The target is a glycolipid-binding protein from Chitinophaga, or possibly one domain of it.

Target sequence: MKKQVVWKGLFQQMMEYCNVETTETDIRIDGTIVGFGEDTPFSISYDIITDRLWQVSALEMAVEKAGEYSWISLQRDPDGKWTQSGHARPEWAQCIDIDISLTPFTNTLPIKRLQLEPNDRKEIDVLYINIFKDEIKPLKQWYTKLSEEKYLFEGVVKDFKAEIEIDEDGLVTDYPELFSRIQS

Starting minibinder: MKTKRELYLLKKALLRSLAYLRTPEDAERLKRDYEALQADLRKAGAPEDMEQVRGAYRDAIRRYERR

Predicted starting complex, target first:
Amino acid sequence: MKKQVVWKGLFQQMMEYCNVETTETDIRIDGTIVGFGEDTPFSISYDIITDRLWQVSALEMAVEKAGEYSWISLQRDPDGKWTQSGHARPEWAQCIDIDISLTPFTNTLPIKRLQLEPNDRKEIDVLYINIFKDEIKPLKQWYTKLSEEKYLFEGVVKDFKAEIEIDEDGLVTDYPELFSRIQS
Amino acid sequence: MKTKRELYLLKKALLRSLAYLRTPEDAERLKRDYEALQADLRKAGAPEDMEQVRGAYRDAIRRYERR
């Protein structure tokens, strides 16, 4: 697969251009996000590498917020051990997927990895990356497959729920109130 | 002396390359770019950035060597 998608934010004023490419050995995703949120102009670029089973191996992410610069560099080895910029993070051992707060791409990670049966509800621990708080922490999330094109997402904050729509490749087409795919 | 924004753009270019490190040629180029960036960061008095870049670089090299 080699695919490009564009998302617009419905809550935050943002746009994203995302490239997804499957190779013989891995899946490569890069996204560019520009926008304005939390009274702050921002520019983000990320590169995600997964294995052929959608398990994250690496994240490199550049964040610029109103001229303040930061970087997130994460690795997950084949034994599931995380490091952040060379430092071991054993407290993240339960996490396989990442969730980046300003893109719907990362929802594809558990959707593709879990291979749910219809109506199965699965609890996971994600490594949640909060861009505006500059914070990375484990959070629980739940995914339920409603159909081939629709998943129920449940988060811990204020019992948030959304019925996420995806395309045939698992990429988000509609995330109610948060993101919409721009399509011809 | 490079500006704060120039250092950010060089750091961004280097760190993006870490995700795509696959060949010995990549590793040689990455090492040169890494050493140049570290020299620039040292001149700028940015030890926290130097440590972050070093850690990310070492992680990427370990991943590459495990292949």
């Amino acid at each position: 697969m080699k695919k490009q998608v564009v998302w617009k934010g419905l809550f935050q004023q943002m746009m994203e251009y995302c490239n997804v490419e499957t190779t013989e050995t891995d899946i490569r995703i890069d996204g560019t996000i520009v926008g304005f949120g939390e009274d702050t102009p921002f520019s983000i670029s990320y590169d995600i590498i997964t294995d052929r089973l959608w398990q994250v191996s690496a994240l490199e992410m550049a964040v610029e917020k109103a001229g303040e610069y930061s970087w997130i560099s994460l690795q997950r080895d084949p034994d599931g051990k995380w490091t952040q910029s060379g430092h071991a993070r054993p407290e993240w051992a339960q996490c396989i997927d990442i969730d980046i707060s300003l893109t719907p791409f990362t929802n594809t990670l558990p959707i593709k990895r879990l291979q749910l049966e219809p109506n199965d509800r699965k609890e996971i621990d994600v490594l949640y990356i909060n861009i505006f708080k500059d914070e990375i922490k484990p959070l629980k999330q739940w995914y339920t497959k409603l159909s081939e094109e629709k998943y129920l997402f449940e988060g811990v904050v204020k019992d948030f729920k959304a019925e996420i729509e995806i395309d045939e490749d698992g990429l988000v087409t509609d995330y109610p109130e948060l993101f919409s795919r721009i399509q011809s | 002396m490079k500006t704060k924004r120039e250092l950010y753009l060089l750091k961004k270019a280097l760190l993006r390359s870490l995700a795509y490190l696959r060949t010995p040629e990549d590793a040689e180029r990455l090492k040169r770019d890494y050493e140049a960036l570290q020299a620039d960061l040292r001149k700028a008095g940015a030890p926290e950035d130097m440590e972050q870049v070093r850690g990310a670089y070492r992680d990427a090299i370990r991943r590459y060597e495990r292949r």

Every structure and binding outcome described here is computed, not measured.

Round 1 changes binder lysine 4 to phenylalanine and arginine 22 to histidine. The variant ranks far lower than the start. Originally, Lys4 forms a salt bridge with target Glu68, and Arg22, in a loop, pairs with target Asp26. Losing these charges may matter, but the variant cannot be placed reliably on the target, so its contacts are unknown.

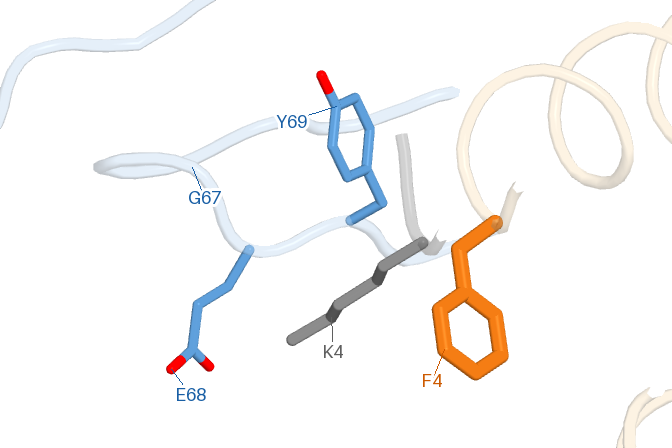
Lysine 4 (gray) to phenylalanine (orange), with target Gly67, Glu68 and Tyr69 in blue. In every panel, a dashed line is a polar contact in that particular model; the text follows the consensus of the predictions, so the two can differ.

Round 2 takes lysine 12 to isoleucine and glutamate 51 to leucine, which together are predicted to be very harmful. Ile12 keeps the lysine's contact with target Ala62 but no longer reaches Trp71, while position 51 hardly meets the target in either form. Binder Arg5 and Tyr20 also lose hydrogen bonds, suggesting a shift along helix 1.

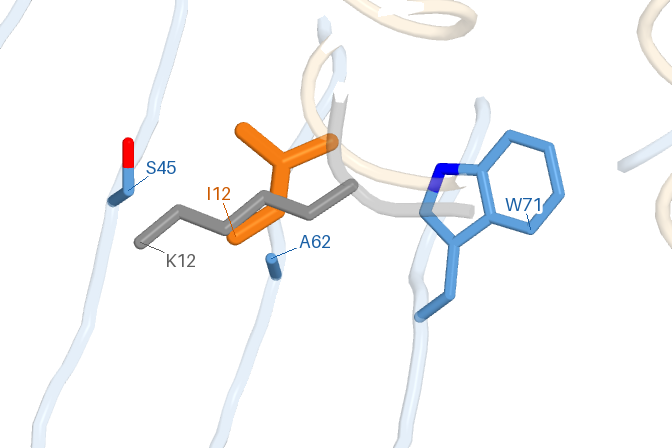
Lysine 12 to isoleucine, with target Ser45, Ala62 and Trp71.

Round 3 combines tyrosine 8 to valine with leucine 15 to tyrosine. A much weaker binder is expected. The original helix 1 side chains rest on the target, Tyr8 on Ala62 and Tyr69, and Leu15 on Trp71. Shrinking one and enlarging the other may spoil the fit, though no trustworthy complex emerges to confirm it.

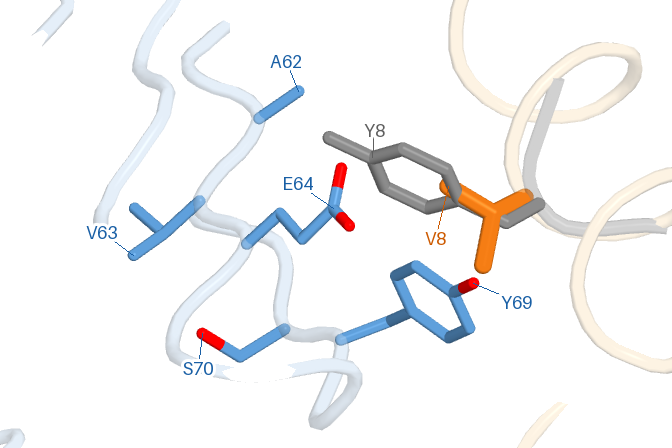
Tyrosine 8 to valine, overlaid on the earlier pose, near target Ala62 and Tyr69.

In round 4, arginine 5 to isoleucine and arginine 66 to glutamine rank far lower. Isoleucine cannot supply Arg5's salt bridge to target Glu64 or its side-chain hydrogen bonding near Tyr69, whereas Arg66 only grazes target Asp77 and Pro78. Position 5 seems the likelier cause, but the variant's placement is too uncertain to tell.

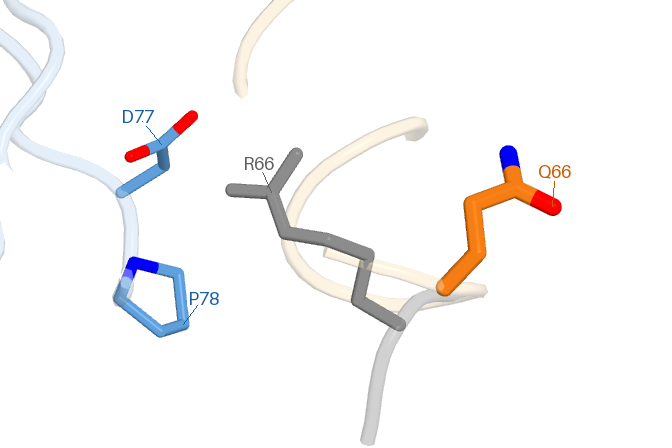
Arginine 66 to glutamine, overlaid on the earlier pose, near target Asp77 and Pro78.

Round 5 makes a single replacement, lysine 11 to methionine, and it is predicted to be helpful. Both side chains lie against target Trp71, but uncharged methionine probably suits the indole ring better. Binder Tyr8 and Asp49 now touch that ring too, while Lys12 leaves it. This becomes the working design.

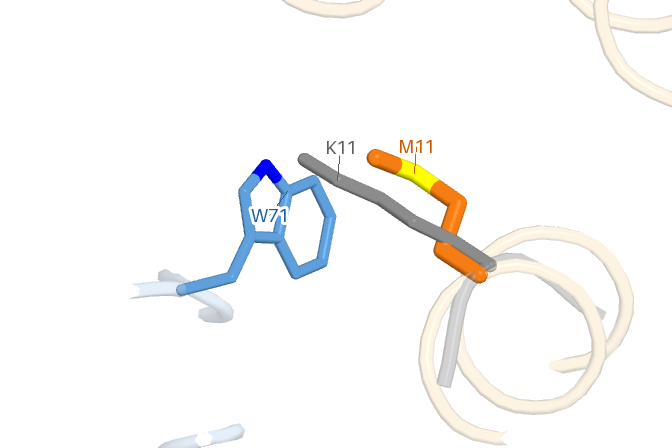
Lysine 11 to methionine, with target Trp71.

Round 6 brings tyrosine 8 to phenylalanine and aspartate 40 to glutamate. The variant ranks higher, and both replacements are kept. Without the hydroxyl, the ring still covers target Ala62, Glu64 and Tyr69, and trades Trp71 for Val63. Position 40, in helix 2, has no lasting target contact before or after, so Phe8 is the more plausible contributor, although it is not tested alone.

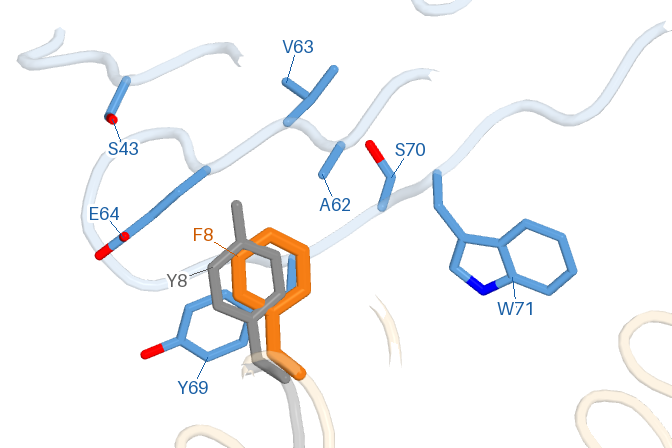
Tyrosine 8 to phenylalanine, with target Ala62, Val63, Glu64, Tyr69 and Trp71.

Round 7 pairs lysine 12 to glutamate with leucine 15 to phenylalanine, and ranks far lower than the working design. Glu12 gains a hydrogen bond to target Ser45. Phe15 stays on target Trp71 and reaches Ser73, but gives up the leucine's contacts with Glu60 and Ala62. Binder Arg5 also loses its salt bridge, and these losses may outweigh the gains.

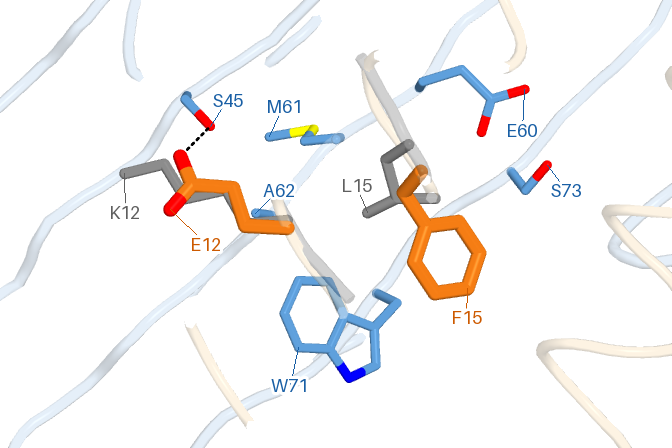
Leucine 15 to phenylalanine and lysine 12 to glutamate, with target Ser45, Glu60, Ala62 and Trp71.

Round 8, tyrosine 20 to phenylalanine with arginine 63 to asparagine, is expected to give a much weaker binder. Phe20 still sits against target Arg28 and Asp47 but lacks the tyrosine's hydrogen bonds to Asp30 and Asp47. Since Asn63 preserves the arginine's hydrogen bond to target Gln75, suspicion falls mainly on the missing hydroxyl.

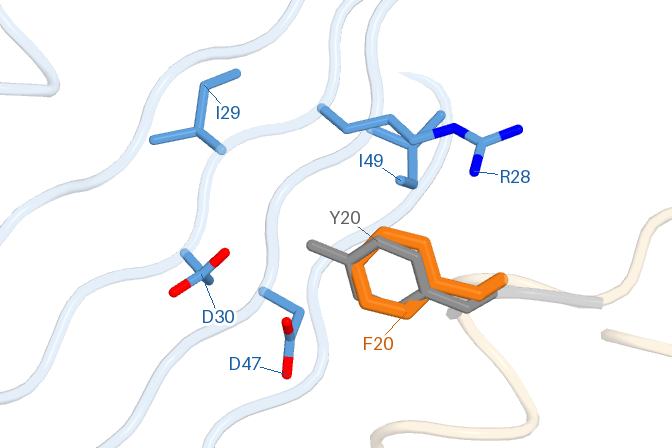
Tyrosine 20 to phenylalanine, with target Arg28, Asp30 and Asp47.

Round 9 tests leucine 15 to phenylalanine alongside arginine 29 to lysine. The pair is predicted to be harmful. Position 29 stays out of steady contact, and Phe15 again leaves target Glu60 and Ala62 for Ser73. The rigid ring appears to fit the space beside target Trp71 less well than branched leucine.

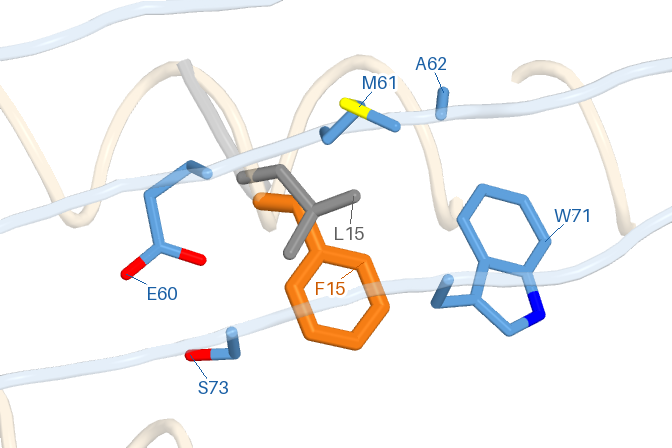
Leucine 15 to phenylalanine, with target Glu60, Ala62, Trp71 and Ser73.

With arginine 16 to lysine and glutamine 52 to glutamate, round 10 ranks lower. Lys16 retains the salt bridge to target Asp47, and Glu52 keeps target Trp71 while losing Ser85. Such small differences do not clearly explain the result, though extra negative charge may be unwelcome on this acidic face.

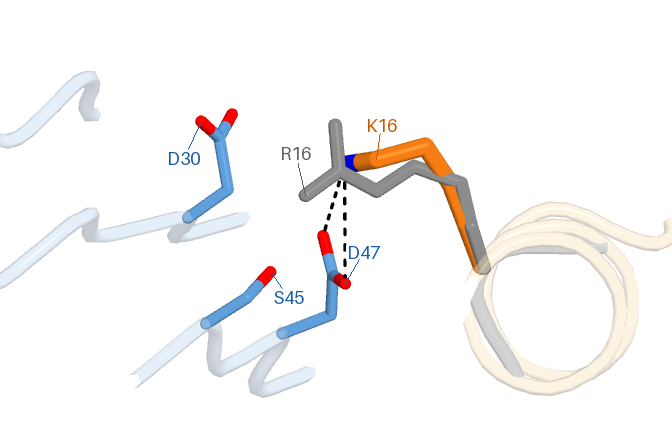
Arginine 16 to lysine, with target Asp30, Ser45 and Asp47.

Round 11 changes only leucine 15 to lysine, and a weaker binder is expected. Lysine keeps the leucine's target partners, adds Met61, hydrogen-bonds to Ser45 and forms a salt bridge with Asp47. Stripping water from a charge within the interface may cost more than these new interactions repay.

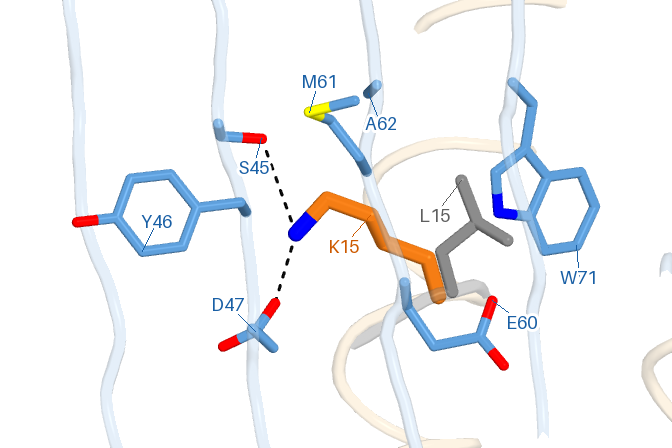
Leucine 15 to lysine, with target Ser45, Asp47, Glu60 and Trp71.

Round 12 introduces alanine 19 to methionine and tyrosine 20 to phenylalanine, a combination predicted to be harmful. Met19 extends beyond target Asp47 and Glu60 to Ile48, Ile49, Ala58 and Leu59. Phe20 again forfeits the aspartate hydrogen bonds, and binder Phe8 slips off target Val63 and Glu64. The broader packing apparently does not compensate.

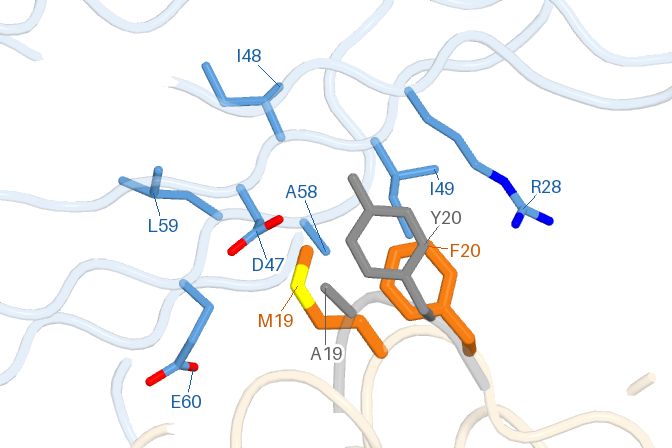
Alanine 19 to methionine and tyrosine 20 to phenylalanine, with target Arg28, Asp47, Ile49 and Glu60.

In round 13, arginine 22 to asparagine accompanies glutamine 52 to asparagine. The variant ranks far lower. Asn22 swaps a like-charge encounter with target Arg28 for a hydrogen bond, which looks favorable. However, the shorter Asn52 bonds to target Ser85 and leaves Trp71, and binder Tyr20 loses its hydrogen bond to target Asp47. Either loss could contribute.

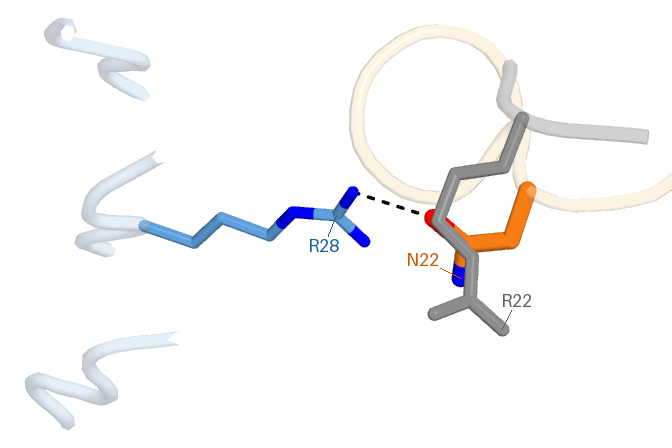
Arginine 22 to asparagine, with target Arg28.

Round 14 isolates arginine 16 to methionine, which is predicted to be very harmful. The salt bridge to target Asp47 disappears, and methionine settles against Ser45 and Glu60 instead. Further along the helix, binder Phe8 loses target Ala62 and Val63. The charge pair probably helps hold helix 1 in position.

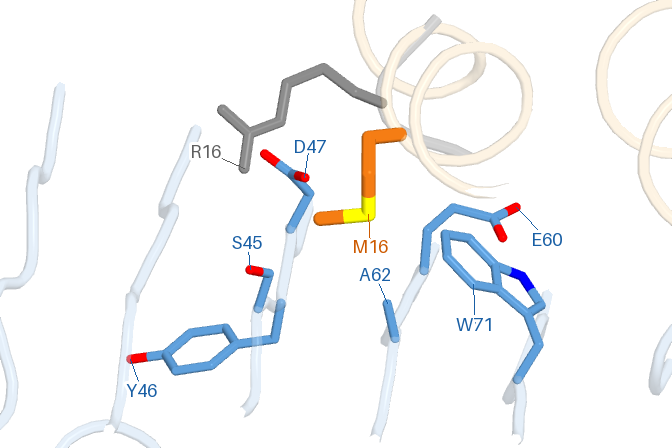
Arginine 16 to methionine, with target Ser45, Asp47 and Glu60.

Round 15 takes methionine 11 to asparagine and alanine 56 to asparagine. It is expected to yield a weaker binder. Where alanine only brushes the target, Asn56 meets Ser73 and hydrogen-bonds to Ser85. Asn11 still touches target Trp71, but a short polar amide is plausibly a poorer partner for the ring, consistent with round 5.

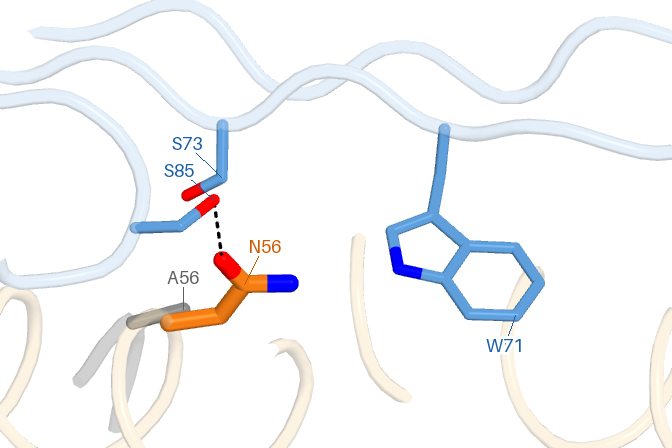
Alanine 56 to asparagine, with target Trp71, Ser73 and Ser85.

Round 16 joins leucine 18 to methionine with arginine 63 to leucine, and ranks higher. Met18 lies on target Glu60, as leucine does. In helix 3, Leu63 exchanges the arginine's hydrogen bond to target Gln75 for packing against Gln75 and Asp77, and binder Ala56 settles onto target Trp71 and Ser85. This helix may sit more snugly, but neither replacement can be credited alone. Both enter the working design.

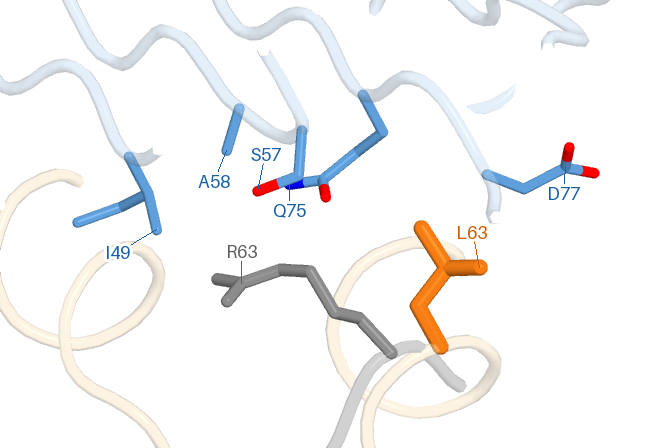
Arginine 63 to leucine, with target Gln75 and Asp77.

Round 17 changes arginine 5 to methionine and arginine 16 to histidine. Together they are predicted to be very harmful. Met5 stays on target Tyr69 without the salt bridge to Glu64, and His16 offers target Asp47 a hydrogen bond in place of a charge pair. Losing these electrostatic anchors is the likely cause.

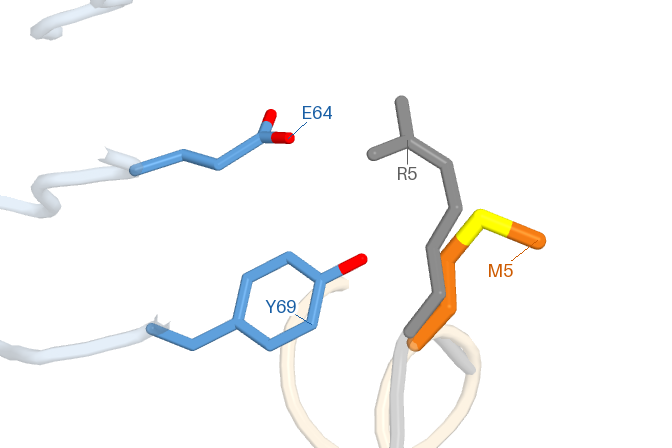
Arginine 5 to methionine, with target Glu64 and Tyr69.

The best design is the working design from round 16, carrying Phe8, Met11, Met18, Glu40 and Leu63. It ranks far higher than the start, and its interface is predicted with confidence.

Final sequence: MKTKRELFLLMKALLRSMAYLRTPEDAERLKRDYEALQAELRKAGAPEDMEQVRGAYRDAIRLYERR

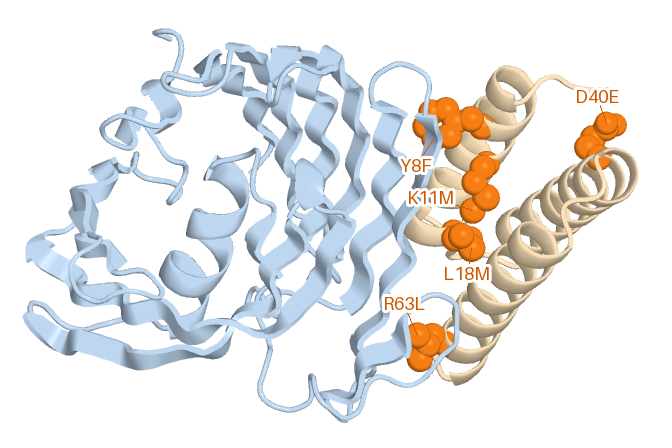
The final complex, with the target pale blue, the binder pale orange and side chains that differ from the start as orange spheres.

The predictions favor a binder whose helix 1 lays nonpolar side chains across the target's strands around Ala62, Tyr69 and Trp71. That means an aromatic ring at binder position 8, methionine at 11 and leucine at 15, with Met18 nearby on target Glu60. Around this patch they favor partners for the target's acids: binder Arg16 for Asp47, the best-supported case, Arg5 for Glu64, and the Tyr20 hydroxyl for Asp47. From helix 3, binder Gln52, Val53 and a small Ala56 gather on target Trp71, while Asp59 hydrogen-bonds to target Thr83 and Leu63 covers target Gln75 and Asp77.

The predictions disfavor a lysine or aromatic ring at binder position 15, a polar residue at 11, and removal of the charges at 5 and 16 or the hydroxyl at 20, although several of these lessons come only from paired replacements. Added contacts alone are a poor guide, since variants that gain hydrogen bonds or packing often still rank lower.